# Editing a minibinder against a DUF192 domain-containing protein

The target is a DUF192 domain-containing protein from Gammaproteobacteria.

Target sequence: MKPYRNAIALSLWLSGLTVGFALTPDLVQIAVGSTPFQVERAQTPQQRQHGLMFRQTLPPDQGMLFVQPTGPATFWMKNTYIPLDLLYFDSDGRLLQIEAGAPPCTTPDCPIYASDTATVRYILEINAGEAARHGIKPGDRLRLE

Starting binder: GRLFFLEDPELYRAFYRAYVAFKKNKTDETKKALIEELKKIARDGKYRPSVRSILRPDAGLSAEEAIEVLDQA

Predicted starting complex, target first:
């Protein structure tokens, strides 16, 4: 008797394996210093270009981690409804810069927020005020697990 | 937010250097350098919305300078 089909075996194996079920395929856990966040990753050009546009809410312990080839980072709040803190990290995960409280922007012209150096590997967007609430400051380390 | 998109890496790096230099020290020289890079970017019409965002009134360029840049397309 064949209790399974080849297609099902490969497509669903997932099955019941729930390592990180609190961490869905869309969310991964990171930390900044001792503060954990659950984040979506933006790793492709399309994901980074979309970012958090059009989101109506973002839970206080969630965010988006942008991963780019190390270089300058310039962020735009166009079509972003949620006020955000923008945290720029180098390739070693060291927090270089915080743009705190970037306001929403839905006008045709929106400001940009550029990194001070061309050494940014990761950018974390979280709700405005969360960096201050948790005492997050330059020099703190990003941990990706 | 989202990453400010500019597909040409050399053009982006040249813009970035000029932009950061101007933001750090707003002199006639840093402004002229930024204007020249913005003109290069604006020649490709797909970047005009991006250039317009940079030319916001609080960027430190006059209305005449902004028009000069945007007329490059």

Structures and binding changes alike come from a model's prediction of each variant's interface, not from measurement.

## Helix 3 and the target's Asp109 loop

Step 1. What does valine in place of Pro57 do in the binder's helix 3?

Result: Computed binding goes up sharply. The starting binder cannot be placed on the target with confidence, whereas Val57 rests against target Asp109, Cys110 and Pro111. Proline lacks the backbone NH that a helix uses for hydrogen bonding, so valine may steady the helix as well as supply a nonpolar contact. This variant becomes the template, the best design so far, on which edits are made.

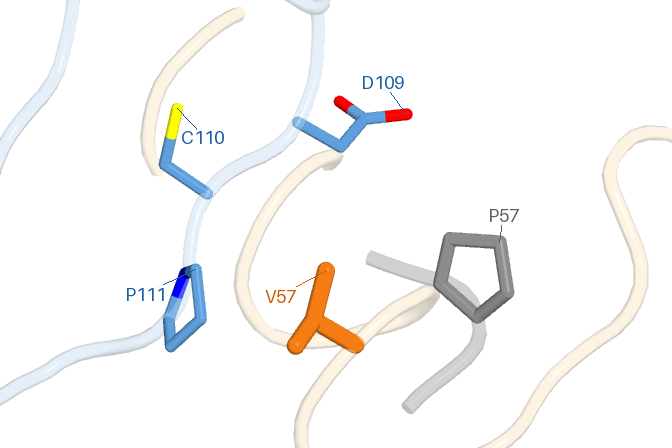
Valine (orange) in place of Pro57 (gray) beside target Asp109, Cys110 and Pro111 (blue), with the old binder laid onto the new pose. Dashes in these pictures mark polar contacts in a single prediction; the text counts only contacts that most of the models share.

Step 2. How does methionine fare in place of Ser53, one turn earlier in that helix?

Result: It ranks far lower, and the template keeps serine. Ser53 touches target Asp109 and hydrogen-bonds to the Cys110 backbone, while the methionine variant has no reliable predicted placement. A long side chain without a hydroxyl probably suits this close, polar contact poorly.

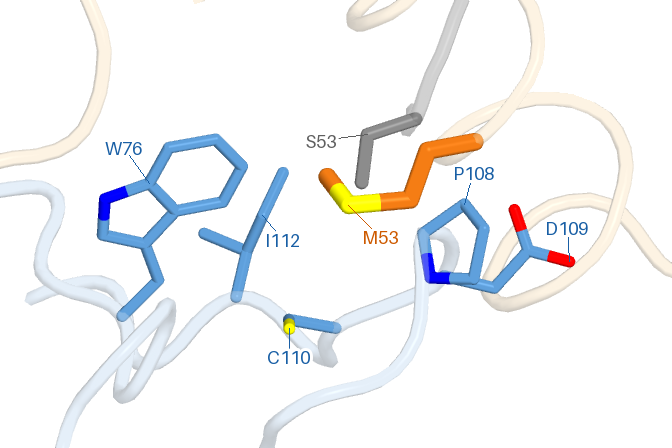
Methionine in place of binder Ser53, with target Trp76, Asp109 and Cys110.

Step 3. What about tyrosine in place of Ser53?

Result: The calculation strongly disfavors it, so serine stays. Again the model cannot settle on how the binder sits. Tyrosine has a hydroxyl, but carries it beyond a bulky ring, probably too far out to reproduce serine's bond to target Cys110.

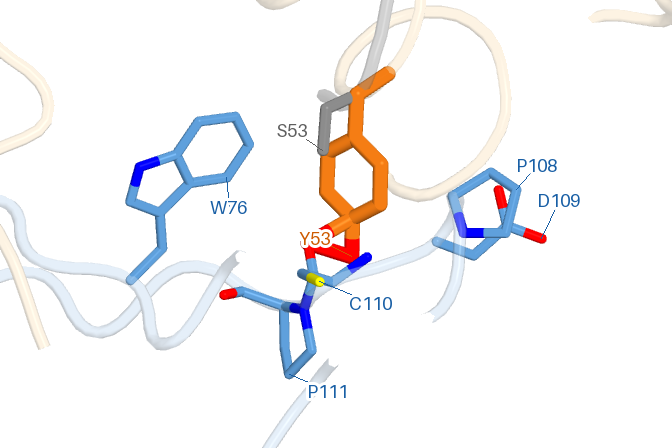
Tyrosine in place of binder Ser53, with target Trp76 and Pro108 through Pro111.

## The N-terminal loop and helix 3

Step 4. What follows from isoleucine in place of Gly1, at the tip of the binder's N-terminal loop?

Result: The edit is predicted to diminish binding and is dropped. Gly1 uses its backbone to hydrogen-bond with target Trp76 and Glu125. Isoleucine keeps the Trp76 bond and adds packing against target Gln49, Met53 and Trp76, but loses the Glu125 bond, while binder Arg2 and Phe5 also give up contacts. The added bulk may displace the end of the chain.

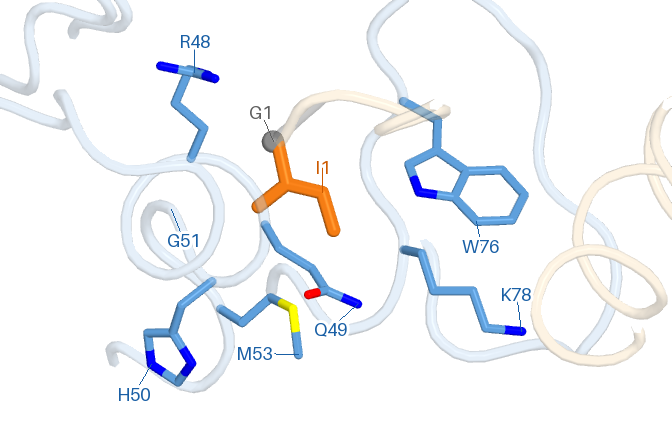
Isoleucine in place of binder Gly1, with target Gln49, Met53 and Trp76.

Step 5. In helix 3, what is the effect of tyrosine in place of Arg52?

Result: Computed binding goes down steeply, and arginine is retained. Arg52 forms a salt bridge with target Asp109, which tyrosine only grazes. That charge pair appears to be worth more than any relief from removing a positive charge near target Lys78, although contacts also shift in the binder's N-terminal loop.

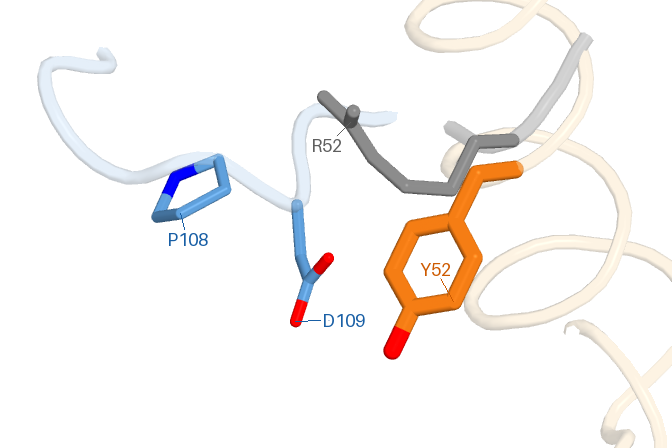
Tyrosine in place of binder Arg52, with target Pro108 and Asp109.

Step 6. How does the N-terminal loop respond to valine in place of Leu3?

Result: The variant ranks about level, leaving the template unchanged. Leu3 pairs its backbone with target Thr74 and lies against Thr74, Trp76 and Ile112. Valine instead pairs with target Arg48 and touches Arg48 and Phe75, while binder Gly1 switches from target Trp76 to Leu52. The loop seems able to adopt alternative alignments of similar merit.

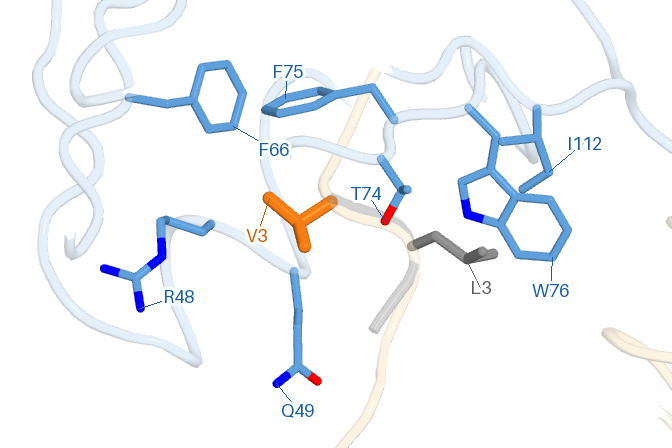
Valine in place of binder Leu3, with target Arg48, Thr74, Phe75, Trp76 and Ile112.

Step 7. What happens in helix 3 with threonine in place of Ser53?

Result: It is heavily disfavored by the calculation and set aside. Threonine still touches target Asp109 and also reaches Trp76, but its hydrogen bond goes to the backbone of Pro108 instead of Cys110. The extra methyl group, branching close to the binder's backbone, may turn the hydroxyl away from its more useful partner.

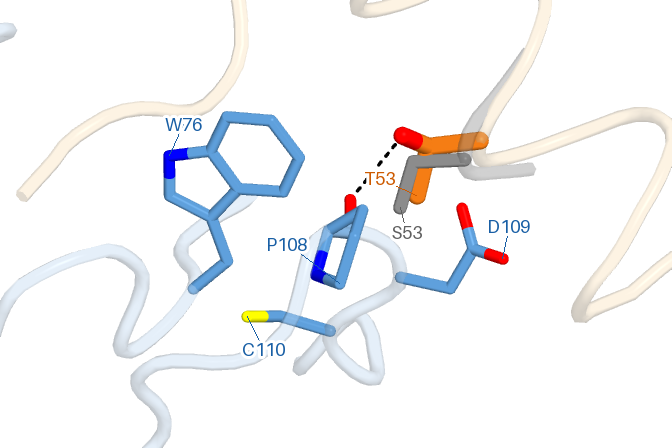
Threonine in place of binder Ser53, with target Trp76, Pro108, Asp109 and Cys110.

## Around target Arg48, Asp109 and Pro72

Step 8. What does glutamate in place of Phe5 do in the binder's N-terminal loop?

Result: It is predicted to boost binding and joins the template. Phe5 leans on target Pro45, whereas glutamate forms a salt bridge with Arg48 and touches Gln49. The loop also realigns: binder Gly1 bonds to target Leu52 and Thr80, and binder Arg2 is no longer close to the likewise positive Arg48. Better charge matching is a plausible reason, since a similar realignment brings no gain in step 6.

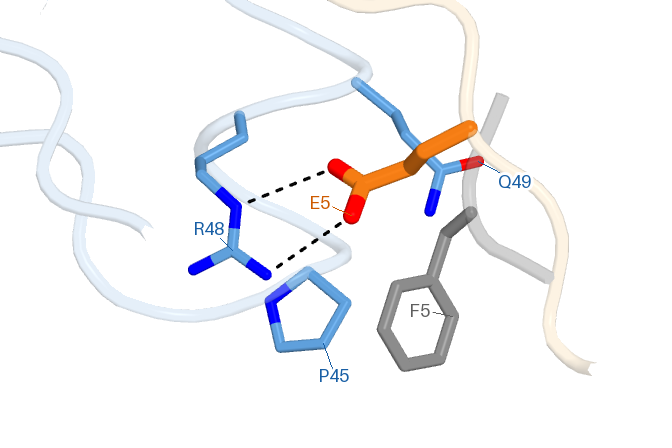
Glutamate in place of binder Phe5, with target Pro45, Arg48 and Gln49.

Step 9. How does tryptophan in place of Arg56, in helix 3, compare?

Result: This variant ranks far below the template and is discarded. Both side chains lie against target Asp109, but only arginine makes a salt bridge. Binder Arg2 and Phe4 lose contacts too. Together with step 5, this suggests that the acidic Asp109 is better met by positive charge than by an aromatic ring.

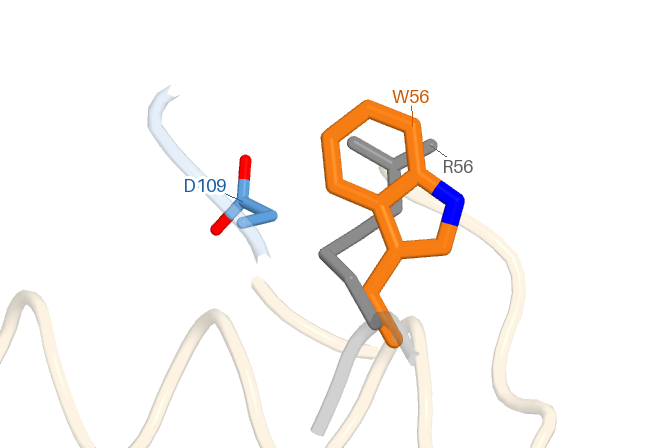
Tryptophan in place of binder Arg56, with target Asp109.

Step 10. What comes of arginine in place of Ser53, in the same helix?

Result: Computed binding drops a long way, so the template keeps serine. Arginine preserves the contact with target Asp109 and a bond to the Cys110 backbone, and it reaches Ile112, but it forms no salt bridge. Meanwhile the N-terminal loop returns to its earlier alignment. Bonding to Cys110 is evidently not enough, perhaps because so large a residue changes how the binder sits.

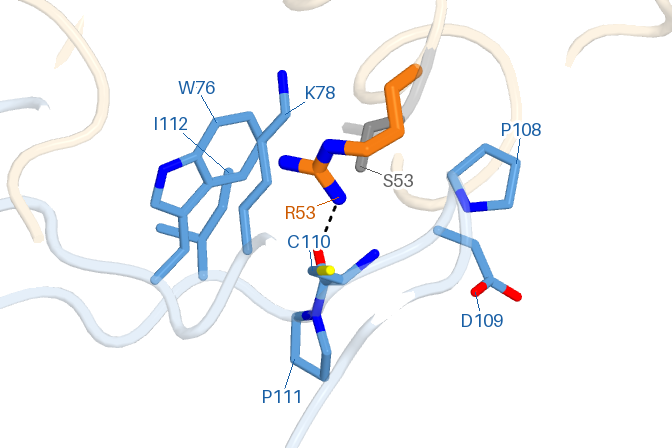
Arginine in place of binder Ser53, with target Asp109, Cys110 and Ile112.

Step 11. In the binder's helix 1, what is the effect of methionine in place of Tyr16?

Result: The edit is predicted to diminish binding greatly and is not kept. Tyr16 rests on target Pro72 and hydrogen-bonds to the backbone of Ser115, Asp116 and Thr117. Methionine touches Pro72 and Thr74 but makes none of those bonds, and the N-terminal loop again slips back. Tyrosine probably anchors this region by offering a ring to the proline and a hydroxyl to the nearby target loop.

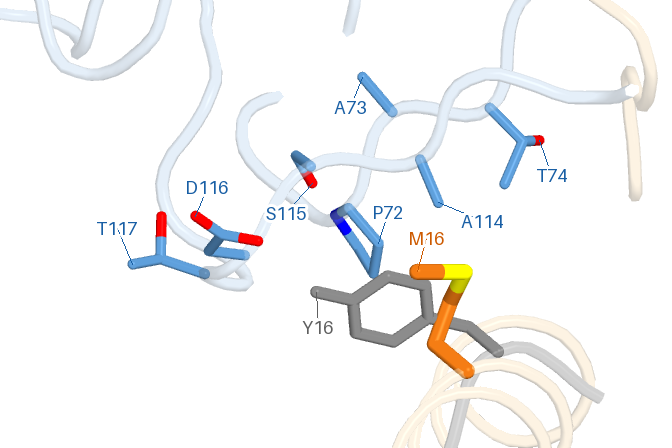
Methionine in place of binder Tyr16, with target Pro72, Thr74 and Ser115 through Thr117.

## The N-terminal loop and helix 1

Step 12. What happens with alanine in place of Leu3, in the binder's loop?

Result: Computed binding goes up, and alanine enters the template. With Glu5 present, Leu3 pairs its backbone with target Arg48 and sits against Arg48 and Phe75. Alanine does the same, and binder Phe4 gains a contact with target Thr74. The smaller residue may let the loop settle more comfortably, but such similar contacts do not fully explain the gain.

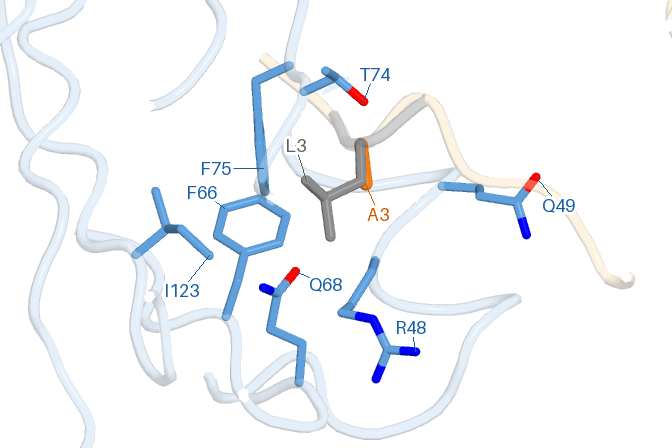
Alanine in place of binder Leu3, with target Arg48, Thr74 and Phe75.

Step 13. Next door, how does glutamine fare in place of Arg2?

Result: Computed binding is essentially unchanged, and the template retains arginine. Both residues pair with the backbone of target Trp76, bond to the Lys78 backbone and lie along Gln49, His50 and Met53. Glutamine gives up the bond to Gln49 and trades packing on Lys78 for Trp76. A long polar side chain seems sufficient here, even without a charge.

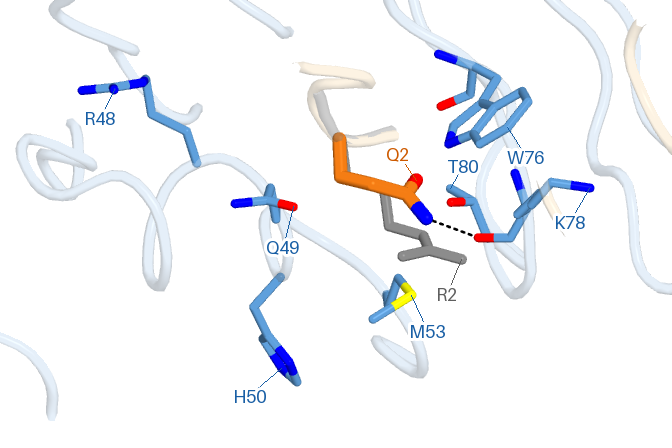
Glutamine in place of binder Arg2, with target Gln49, His50, Met53, Trp76 and Lys78.

Step 14. What does threonine in place of Val20 do in helix 1?

Result: The calculation has no clear preference, so valine stays. Either residue only brushes target Ser115. The two are similar in shape, and a change of polarity probably matters little at the fringe of the interface.

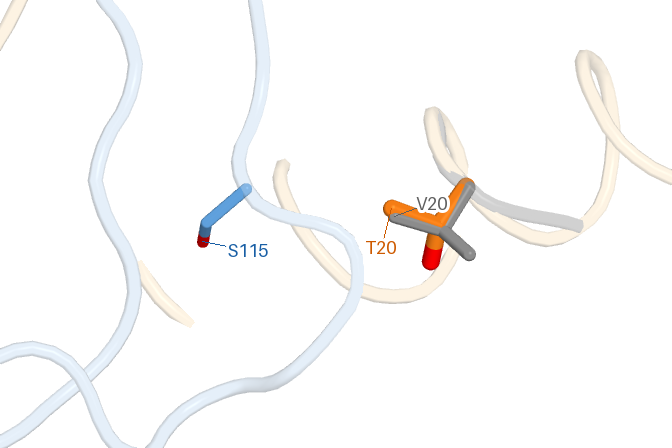
Threonine in place of binder Val20, with target Ser115.

Step 15. Back in the loop, what follows from leucine in place of Arg2?

Result: It ranks much lower and is rejected. Arginine's bonds to the backbone of target Gln49, Trp76 and Lys78 disappear. Leucine moves to target Arg48 and Phe75, the site binder Ala3 occupies in the template, and its neighbors shift along with it. Unlike glutamine, its side chain cannot hydrogen-bond, which may be why it fails to hold the loop in position.

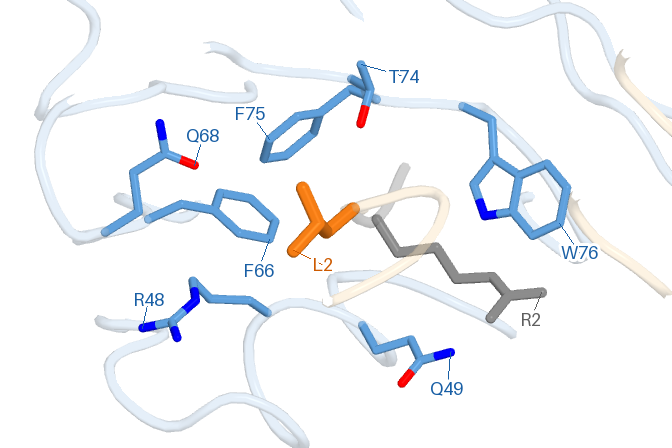
Leucine in place of binder Arg2, with target Arg48, Gln49, Phe75 and Trp76.

Step 16. How does tyrosine in place of Glu5 compare, farther along the loop?

Result: Computed binding goes down, and glutamate remains. Tyrosine lies against target Pro45 and Gln49 but forfeits the salt bridge with Arg48. Both aromatic residues seen here rank below glutamate, suggesting that charge pairing counts for more than covering this target helix with a ring.

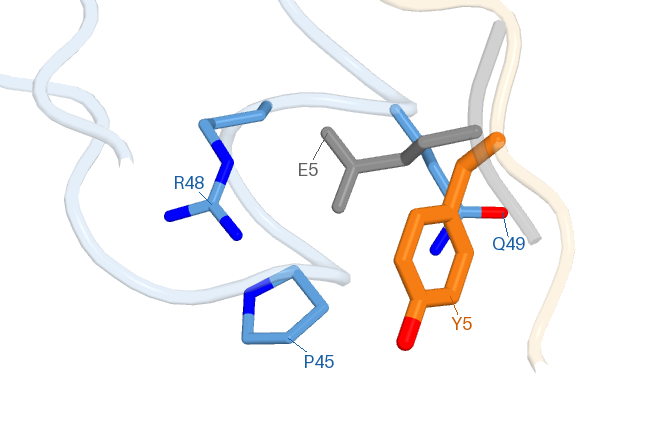
Tyrosine in place of binder Glu5, with target Pro45, Arg48 and Gln49.

## Helix 3 beside target Cys110 and Ile112

Step 17. What is the effect of asparagine in place of Ser53 in the binder?

Result: It ranks on a par with the template, which keeps serine. Asparagine preserves the contact with target Asp109 and the bond to the Cys110 backbone, and adds contacts with Trp76 and Lys78. Losses at binder Phe4, Tyr19 and Arg56 may offset these gains. The position appears to accept a compact polar residue that can still bond to Cys110.

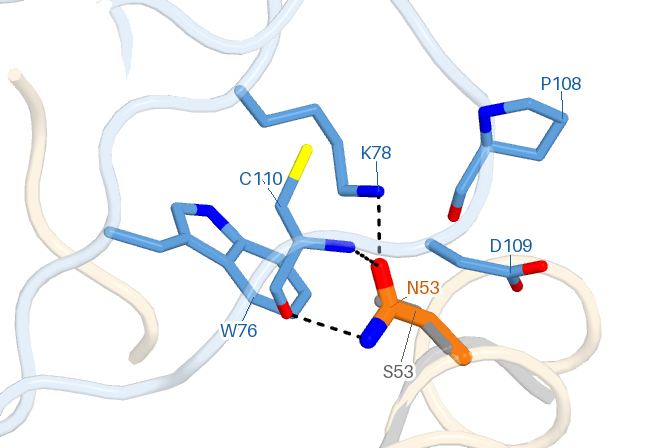
Asparagine in place of binder Ser53, with target Trp76, Lys78, Asp109 and Cys110.

Step 18. What does leucine in place of Asp58 do in the same helix?

Result: The edit is disfavored by the calculation, so aspartate stays. Asp58 touches target Ile112 and hydrogen-bonds to its backbone, whereas leucine finds no consistent partner. Although isoleucine is hydrophobic, what it offers this position seems to be mainly its polar backbone.

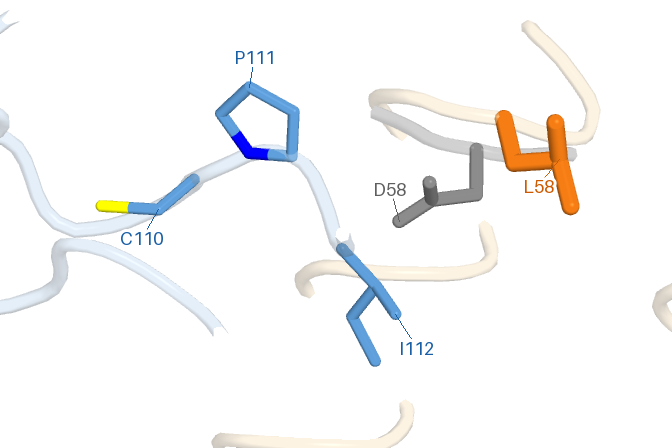
Leucine in place of binder Asp58, with target Cys110, Pro111 and Ile112.

## The whole interface

The best design is the template from step 12, with valine in place of Pro57, glutamate in place of Phe5 and alanine in place of Leu3. It ranks far higher than the start, and its interface is predicted with confidence.

Final binder: GRAFELEDPELYRAFYRAYVAFKKNKTDETKKALIEELKKIARDGKYRPSVRSILRVDAGLSAEEAIEVLDQA

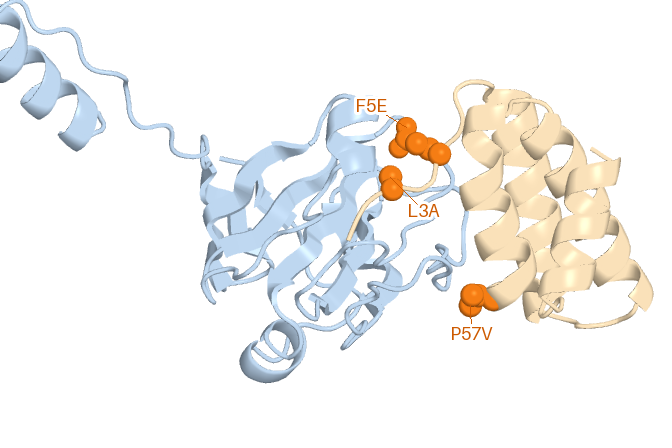
The final complex, with the target pale blue, the binder pale orange and the side chains that differ from the start as orange spheres.

The predictions favor an N-terminal loop whose backbone pairs with target Arg48, Leu52, Thr74 and Trp76. Within that binder loop they prefer glycine at position 1, a long polar residue such as arginine or glutamine at 2, a small alanine at 3, and glutamate at 5 to meet target Arg48. In helix 1 they favor Tyr16, which both covers target Pro72 and bonds to the target's backbone, while position 20 accepts valine or threonine.

In helix 3, the calculation favors positive Arg52 and Arg56 around target Asp109, serine or asparagine at 53 for the Cys110 backbone, nonpolar valine at 57, and aspartate at 58 for the Ile112 backbone. It disfavors proline at 57 and threonine or large residues at 53. Across the interface, the predictions argue against giving up a salt bridge or a hydrogen bond to the target's backbone in exchange for hydrophobic bulk.